The target is bacterial aspartate 1-decarboxylase, the enzyme that makes β-alanine from aspartate. The site addressed by this nanobody binder is a patch of strands and loops beside a helix.

Target sequence: MLRCFLRAKIHRAMLTGADRDYIGSISIDPALLRAADIAPFEQVDVYNVDNGERLTTYAIEGKPGEICLNGAAACKGEPGQRVIIAAYAYLTPEDVPALAPRVVICGPGNVMIAPQ

Starting nanobody: EVQLVESGGGLVQPGGSLRLSCAASGFSSFSDANIGWVRRAPGKGEELVAYIRISNGLTDYADSVKGRFTISADISKNTAYLQMNSLRVEDTAVYYCAKTDDDSGGTLAHWGQGTLVTVSS

Modelled complex:
Amino acid sequence: MLRCFLRAKIHRAMLTGADRDYIGSISIDPALLRAADIAPFEQVDVYNVDNGERLTTYAIEGKPGEICLNGAAACKGEPGQRVIIAAYAYLTPEDVPALAPRVVICGPGNVMIAPQ
Amino acid sequence: EVQLVESGGGLVQPGGSLRLSCAASGFSSFSDANIGWVRRAPGKGEELVAYIRISNGLTDYADSVKGRFTISADISKNTAYLQMNSLRVEDTAVYYCAKTDDDSGGTLAHWGQGTLVTVSS
């Protein structure tokens, strides 16, 4: 039996754009993707903290500092709003003890603050 | 070489105001820079409180200071500013100006020496 667990989270990222005319996706700063271990085309959920909207889409590499909702996703947010971007994994019972969710915290401008 | 020099810190009463300055030199293009203000309070870690992307004027703030602090830049003087209003005792910290690394997007680089802000009655 597989169970679904949080694998990675980019917390409170600021939307920098919404592009209704692009292919549906979310464009994410490559440094944030690397820190969260989220690959291009990986499925993510996006939760908009400011308006309560939720969507499922896939990640693509954006420009440095960029978080942009593309296509139909662009209807779910506006620049300046905060989102949570979550990735999940399906795990067997034997894999669950090794789960260590990667949590990336965004500060102003989507700058990561290293944990101390 | 990139240098950032902070000034404008001091002692102020709660509810007061201060303006911090960050004089920049050694940038290939200040107008393309991303500048942040980071503070370290006694016994606490670092907090990035304000950010500006100078090329398009996009600004961002930590929730703790939103509505009270304003970041700005004067390209002609290669200087960034942090206007701090309605200061509180918890704003007491050493404030650093920092340039983010354009190549990585998420890494603070090139810190100044810091300027002390003390908010006390």

Every structure and outcome here is computed, and none comes from a binding experiment. Numbering runs sequentially along each chain and follows no antibody scheme.

At the start, the binder's Leu48 and Tyr51 lie against target Pro108 and Val111, its Leu108 against Val111, and its Leu58 against Met14. Binder Asp60 and Asp63 form salt bridges with target Arg82 and Arg12, respectively, while binder Arg53 and Gly106 hydrogen-bond to the target backbone at Pro64 and Met112. Each round swaps binder residues in the running best, initially the starting design, and is judged against it.

## Round 1

What do A50L in the framework and G105E and G106M in CDR3 do together?

The variant ranks worse. Beforehand, binder Ala50 and Gly105 only graze the target, while Gly106 bonds backbone to backbone with target Met112. The variant cannot be placed reliably, and this round cannot separate the swaps.

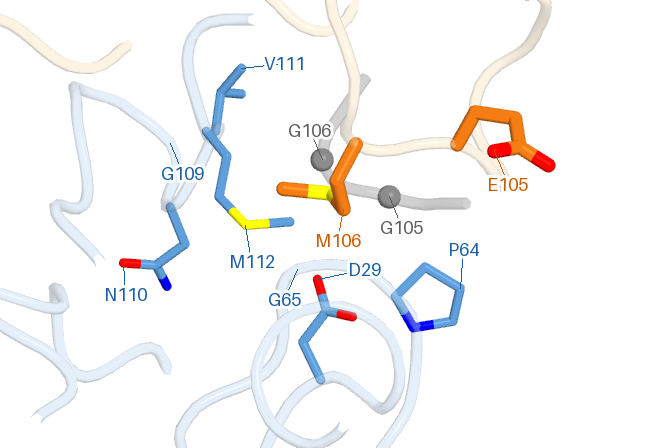
G106M and G105E near target Asp29, Pro64, Val111 and Met112, with old side chains gray, new ones orange and target residues blue. In every panel, a dashed line is a polar contact in that particular model; only those that persist from model to model count as bonds in the text.

## Round 2

How does A50L fare alone?

Predicted affinity falls. Binder Ala50 just brushes target Pro108, and with leucine the placement becomes uncertain. This framework position may lack room for a larger side chain.

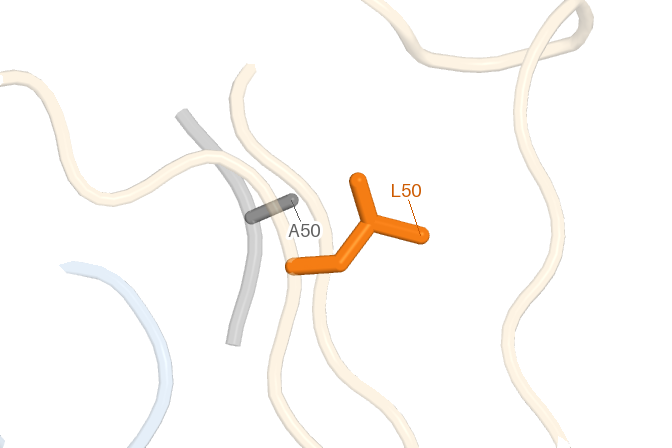
A50L, with no target residue close enough to draw.

## Round 3

Does G105L in CDR3 alter predicted binding?

It stays about level, and the swap is not kept. Where glycine skims the surface, leucine rests on target Ala31. The binder shifts, its Arg53 bonding to the target's Gly65 backbone and its Leu58 reaching target Pro79, without net benefit.

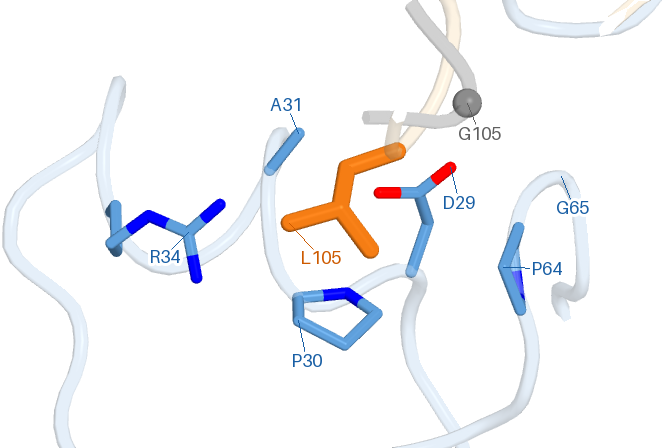
G105L near target Asp29, Ala31 and Gly65.

## Round 4

What follows from L58I in CDR2?

The swap is predicted to weaken binding. Leucine sits against target Met14, whereas the isoleucine variant has no dependable placement. Branching nearer the backbone may fit poorly among the present neighbours.

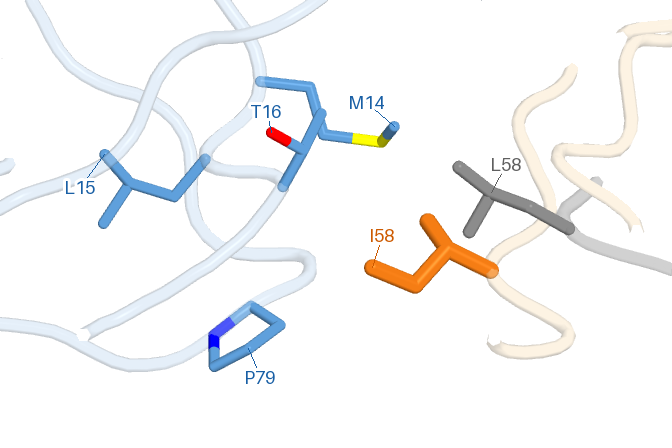
L58I near target Met14, Thr16 and Pro79.

## Round 5

What does G105E do by itself?

The ranking hardly moves, so glycine stays. Glutamate replaces glancing contacts with a salt bridge to target Arg34, but the binder shifts and its Tyr51 and Leu108 leave target Val111. Gain and loss plausibly cancel.

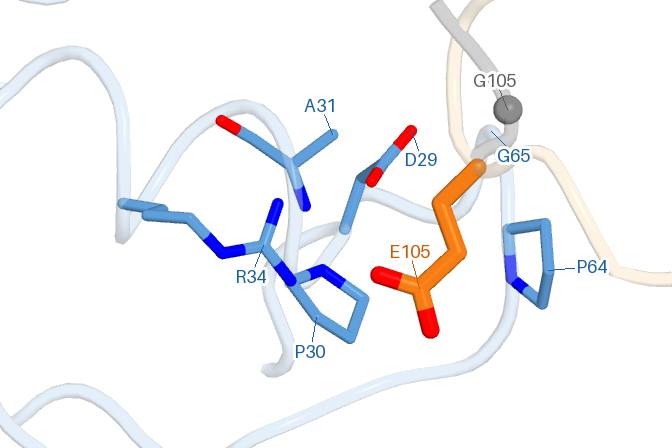
G105E near target Asp29, Ala31 and Arg34.

## Round 6

How does L58W in CDR2 combine with G105F and L108V in CDR3?

The result is expected to be a weaker binder. The original leucines meet target Met14 and Val111, while the glycine makes little contact. With no trustworthy arrangement for the variant, no single swap can be blamed.

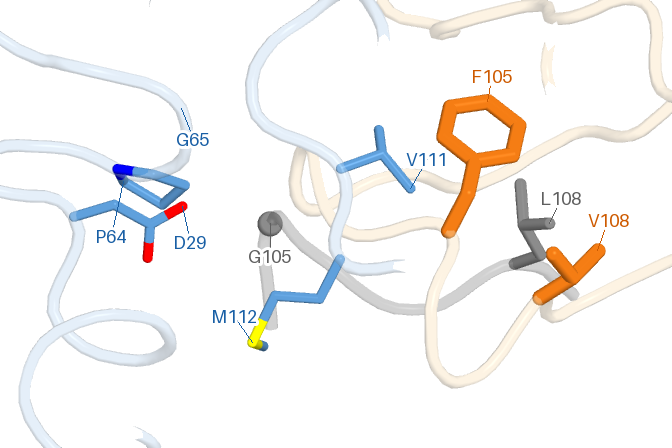
G105F and L108V overlaid on the earlier pose, near target Asp29, Pro64 and Val111.

## Round 7

What happens when L58R puts a charge in CDR2?

It ranks worse. Leucine offers target Met14 a nonpolar partner, and arginine is probably a poorer match, though the new complex is too uncertain to show this.

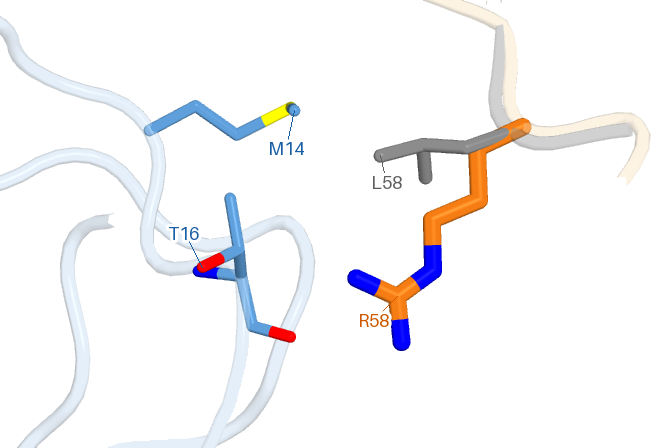
L58R overlaid on the earlier pose, near target Met14 and Thr16.

## Round 8

And Y51R, also in CDR2?

This is predicted to diminish binding. Tyrosine covers target Pro108, Gly109 and Val111, and the arginine variant finds no convincing position. That nonpolar patch likely offers little to a charged group.

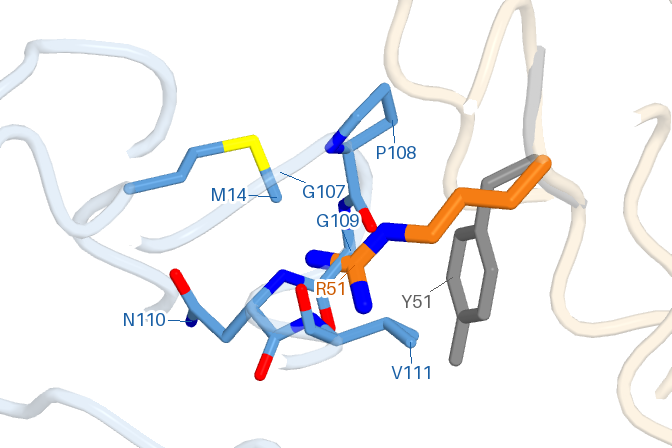
Y51R overlaid on the earlier pose, near target Pro108, Gly109 and Val111.

## Round 9

What is the effect of D103Y in CDR3?

Predicted affinity rises, and this becomes the running best. Aspartate has no lasting contact, while tyrosine lies against target Val111 and Met112 and hydrogen-bonds to the latter's backbone. Covering these nonpolar residues may explain the gain. The binder also shifts, moving its Tyr51 off target Val111 and onto Met14.

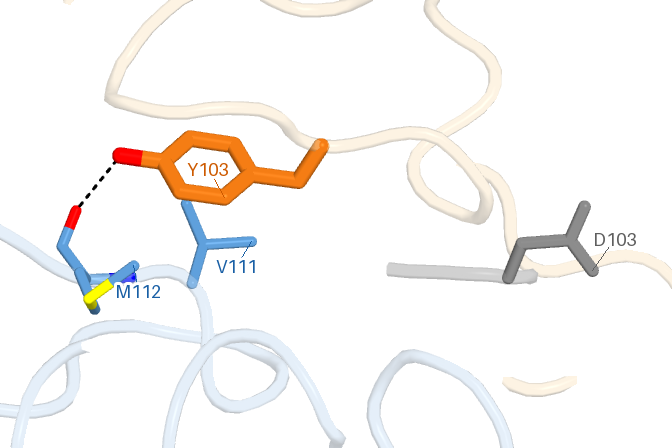
D103Y near target Val111 and Met112, with the old binder overlaid on the new pose.

## Round 10

How does the larger ring of Y103W compare?

It ranks about the same, so tyrosine remains. Tryptophan keeps target Val111 and adds Asn110, but gives up Met112 and the hydrogen bond, apparently an even trade.

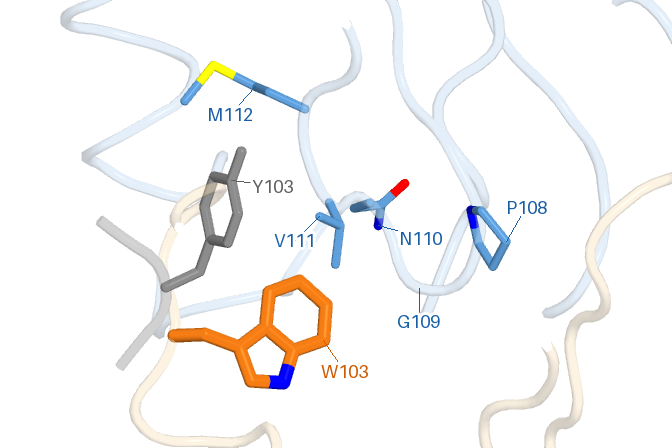
Y103W near target Asn110, Val111 and Met112.

## Round 11

What comes of R53H and L58Y in CDR2 with Y103G in CDR3?

Predicted affinity falls sharply. In the running best, binder Arg53 touches target Thr16, and binder Leu58 meets Met14, Thr16 and Pro79. Glycine removes the ring that covers target Val111 and Met112, a plausible cost, but the swaps come together and the variant's placement is unreliable.

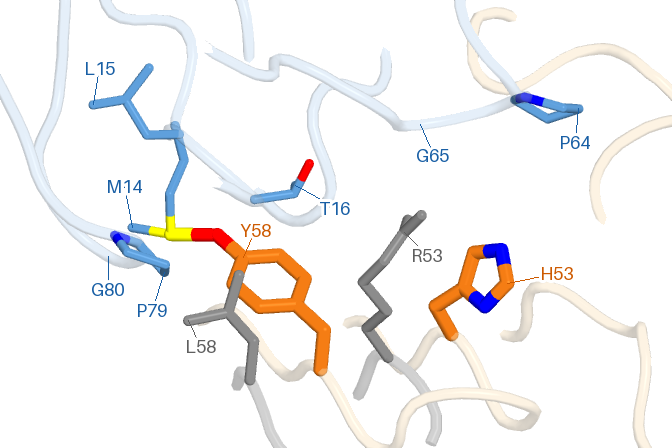
L58Y and R53H near target Met14, Thr16 and Pro79.

## Round 12

What does R53F do in CDR2?

It is predicted to boost binding greatly and is carried forward. Arginine leans only on target Thr16, whereas phenylalanine also reaches Met14, Gly65 and Gly109. Glycines leave their backbone exposed, which probably suits a flat, uncharged ring. Elsewhere, binder Tyr51 returns from target Met14 to Val111, and the backbone of binder Gly106 gains a hydrogen bond to target Asp29.

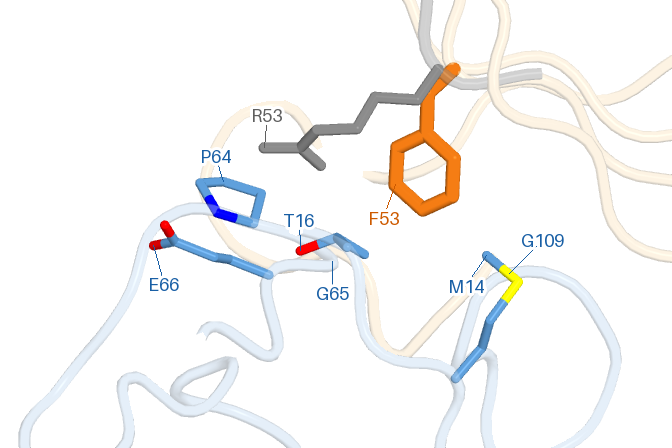
R53F near target Met14, Thr16, Gly65 and Gly109.

## Round 13

How do Y51L and L58I in CDR2 fare alongside G106A in CDR3?

Together they are predicted to strengthen binding, and all three enter the running best. Binder Ala106 keeps the backbone bond to target Met112, loses the one to Asp29, and nestles against Leu32 and Met112. Binder Leu51 holds target Pro108 and Gly109 but not Val111, and binder Ile58 holds Met14 and Thr16 but not Pro79. Binder Asp60 also settles against target Gly109.

Alanine's added nonpolar contact could be responsible, but no variant isolates it. L58I alone ranks worse in round 4, so either its effect depends on its neighbours or the other swaps outweigh it.

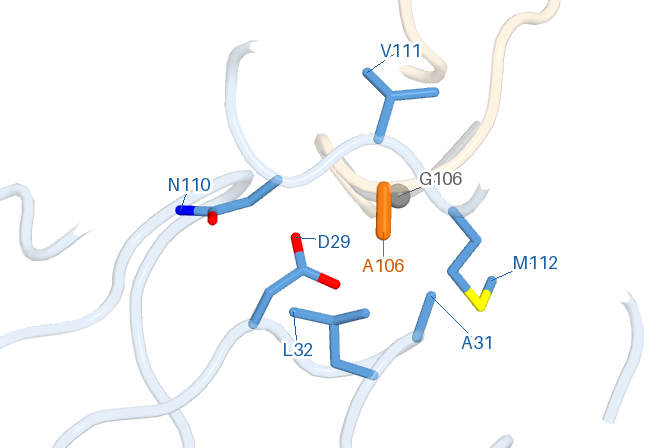
G106A near target Asp29, Leu32 and Met112.

## Round 14

What about L51F in CDR2 with G105Y and T107K in CDR3?

This combination ranks far worse. Phenylalanine adds target Val111, and lysine meets target Met112 more fully than threonine does. Tyrosine reaches target Pro64, but glycine's backbone hydrogen bond to target Asp29 is gone. Binder Ile58 and Asp60 also lose their packing with target Met14 and Gly109, respectively. These losses may outweigh the additions, though each swap's share is unknown.

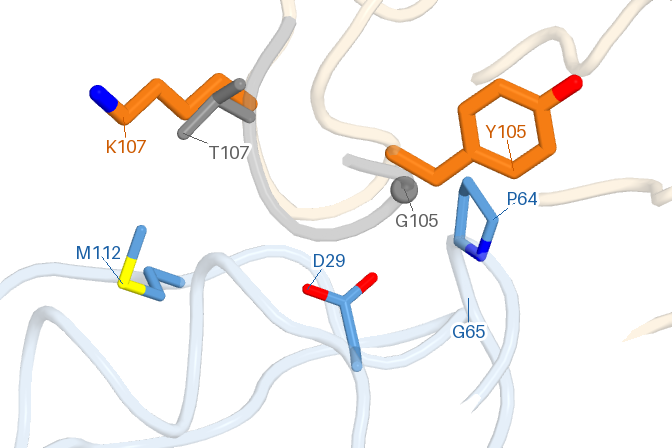
G105Y and T107K near target Asp29, Pro64 and Met112.

## Round 15

Where do L51D in CDR2 and Y103F and A106V in CDR3 lead?

The design is expected to be a much weaker binder, and its position on the target is unresolved. Aspartate puts a charge where leucine covers target Pro108 and Gly109, and valine may crowd alanine's place by target Leu32 and Met112. Binder Tyr103 by now only skirts target Pro30 and Pro64, yet any of the three swaps could contribute.

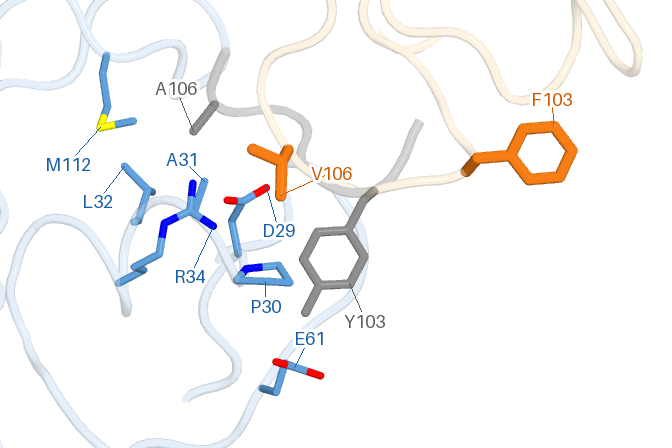
A106V and Y103F overlaid on the earlier pose, near target Pro30, Leu32 and Met112.

## Round 16

Does A106I in CDR3 make a difference?

Yes, predicted affinity falls. Isoleucine retains alanine's contacts and adds target Ala31, so the local contacts do not explain the drop. Binder Lys66 comes near target Arg82, possibly adding repulsion.

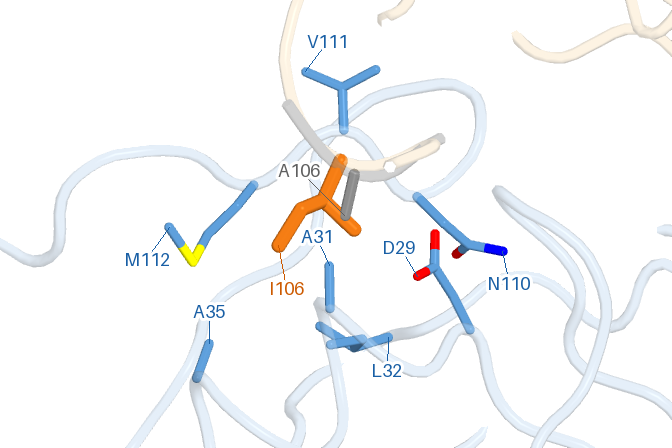
A106I near target Ala31, Leu32 and Met112.

## Round 17

What happens when D102T removes a charge from CDR3?

Predicted binding is essentially unchanged, and the running best stands. Both residues merely graze target Pro64. Binder Lys66 approaches target Arg82 here too, suggesting that this pairing alone costs little.

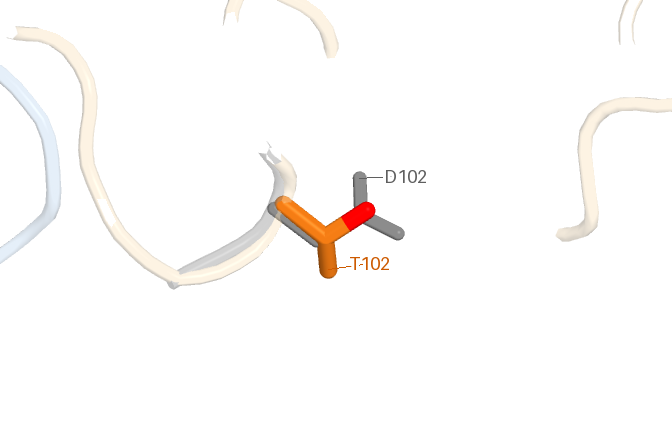
D102T, with no target residue near enough to show.

## Round 18

How does T59Y in CDR2 turn out?

It is predicted to weaken binding. Neither residue does more than brush target Met14, but neighbouring binder Ile58 loses its contact there, which may be the cost. Binder Lys66 again nears target Arg82.

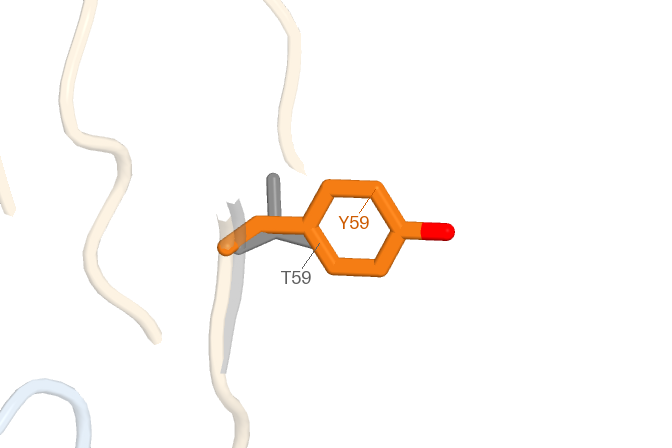
T59Y, with no target residue within drawing range.

## Round 19

What does A106M bring to CDR3?

The variant ranks worse. Methionine preserves alanine's contacts with target Leu32 and Met112, including the backbone bond, and adds Ala31 and Ala35. The contacts give no clear reason, but the similar result with isoleucine suggests that a small side chain fits better.

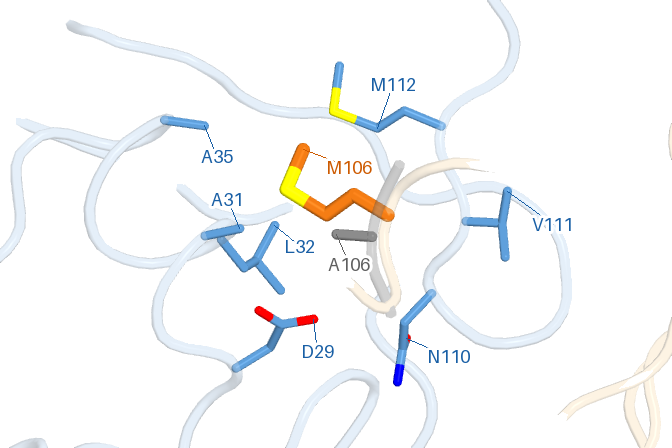
A106M near target Ala31, Leu32, Ala35 and Met112.

## The best design and what the target wants

The overall best comes from round 13. It carries Y51L, R53F, L58I, D103Y and G106A, ranks far better than the start, and has a confidently predicted interface.

Final nanobody: EVQLVESGGGLVQPGGSLRLSCAASGFSSFSDANIGWVRRAPGKGEELVALIFISNGITDYADSVKGRFTISADISKNTAYLQMNSLRVEDTAVYYCAKTDDYSGATLAHWGQGTLVTVSS

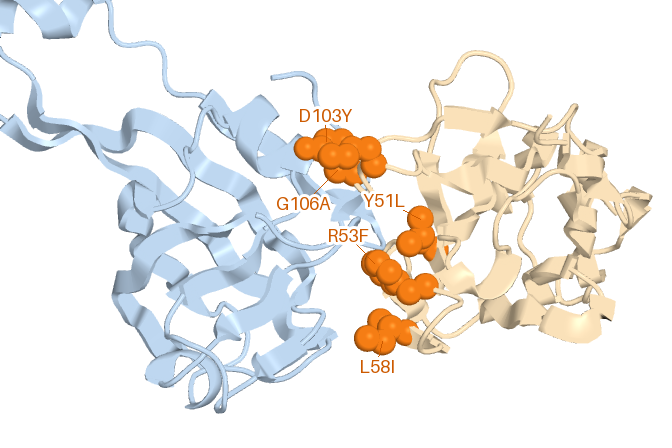
The final complex, with the target pale blue, the binder pale orange and side chains that differ from the start as orange spheres.

The predictions favor a largely nonpolar binder face over target Met14, Thr16, Pro108, Gly109 and Val111. Binder Phe53 gives the clearest single gain, and Leu48, Leu51, Ile58 and Leu108 complete that face. Binder Asp60 supplies a salt bridge to target Arg82 and a hydrogen bond to the Gly109 backbone, although no swap tests it.

In CDR3, they favor an aromatic residue at 103, even though its direct contacts fade in the final design, followed by small residues. Binder Ser104 and the Gly105 backbone hydrogen-bond to target Asp29, while binder Ala106 fits against target Leu32 and pairs with the Met112 backbone.

The predictions argue against charge at binder positions 51 and 58, and against bulk at 50, 59 and 106. They favor preserving the close fit at target Met14 and Asp29 over adding larger side chains simply to touch more surface.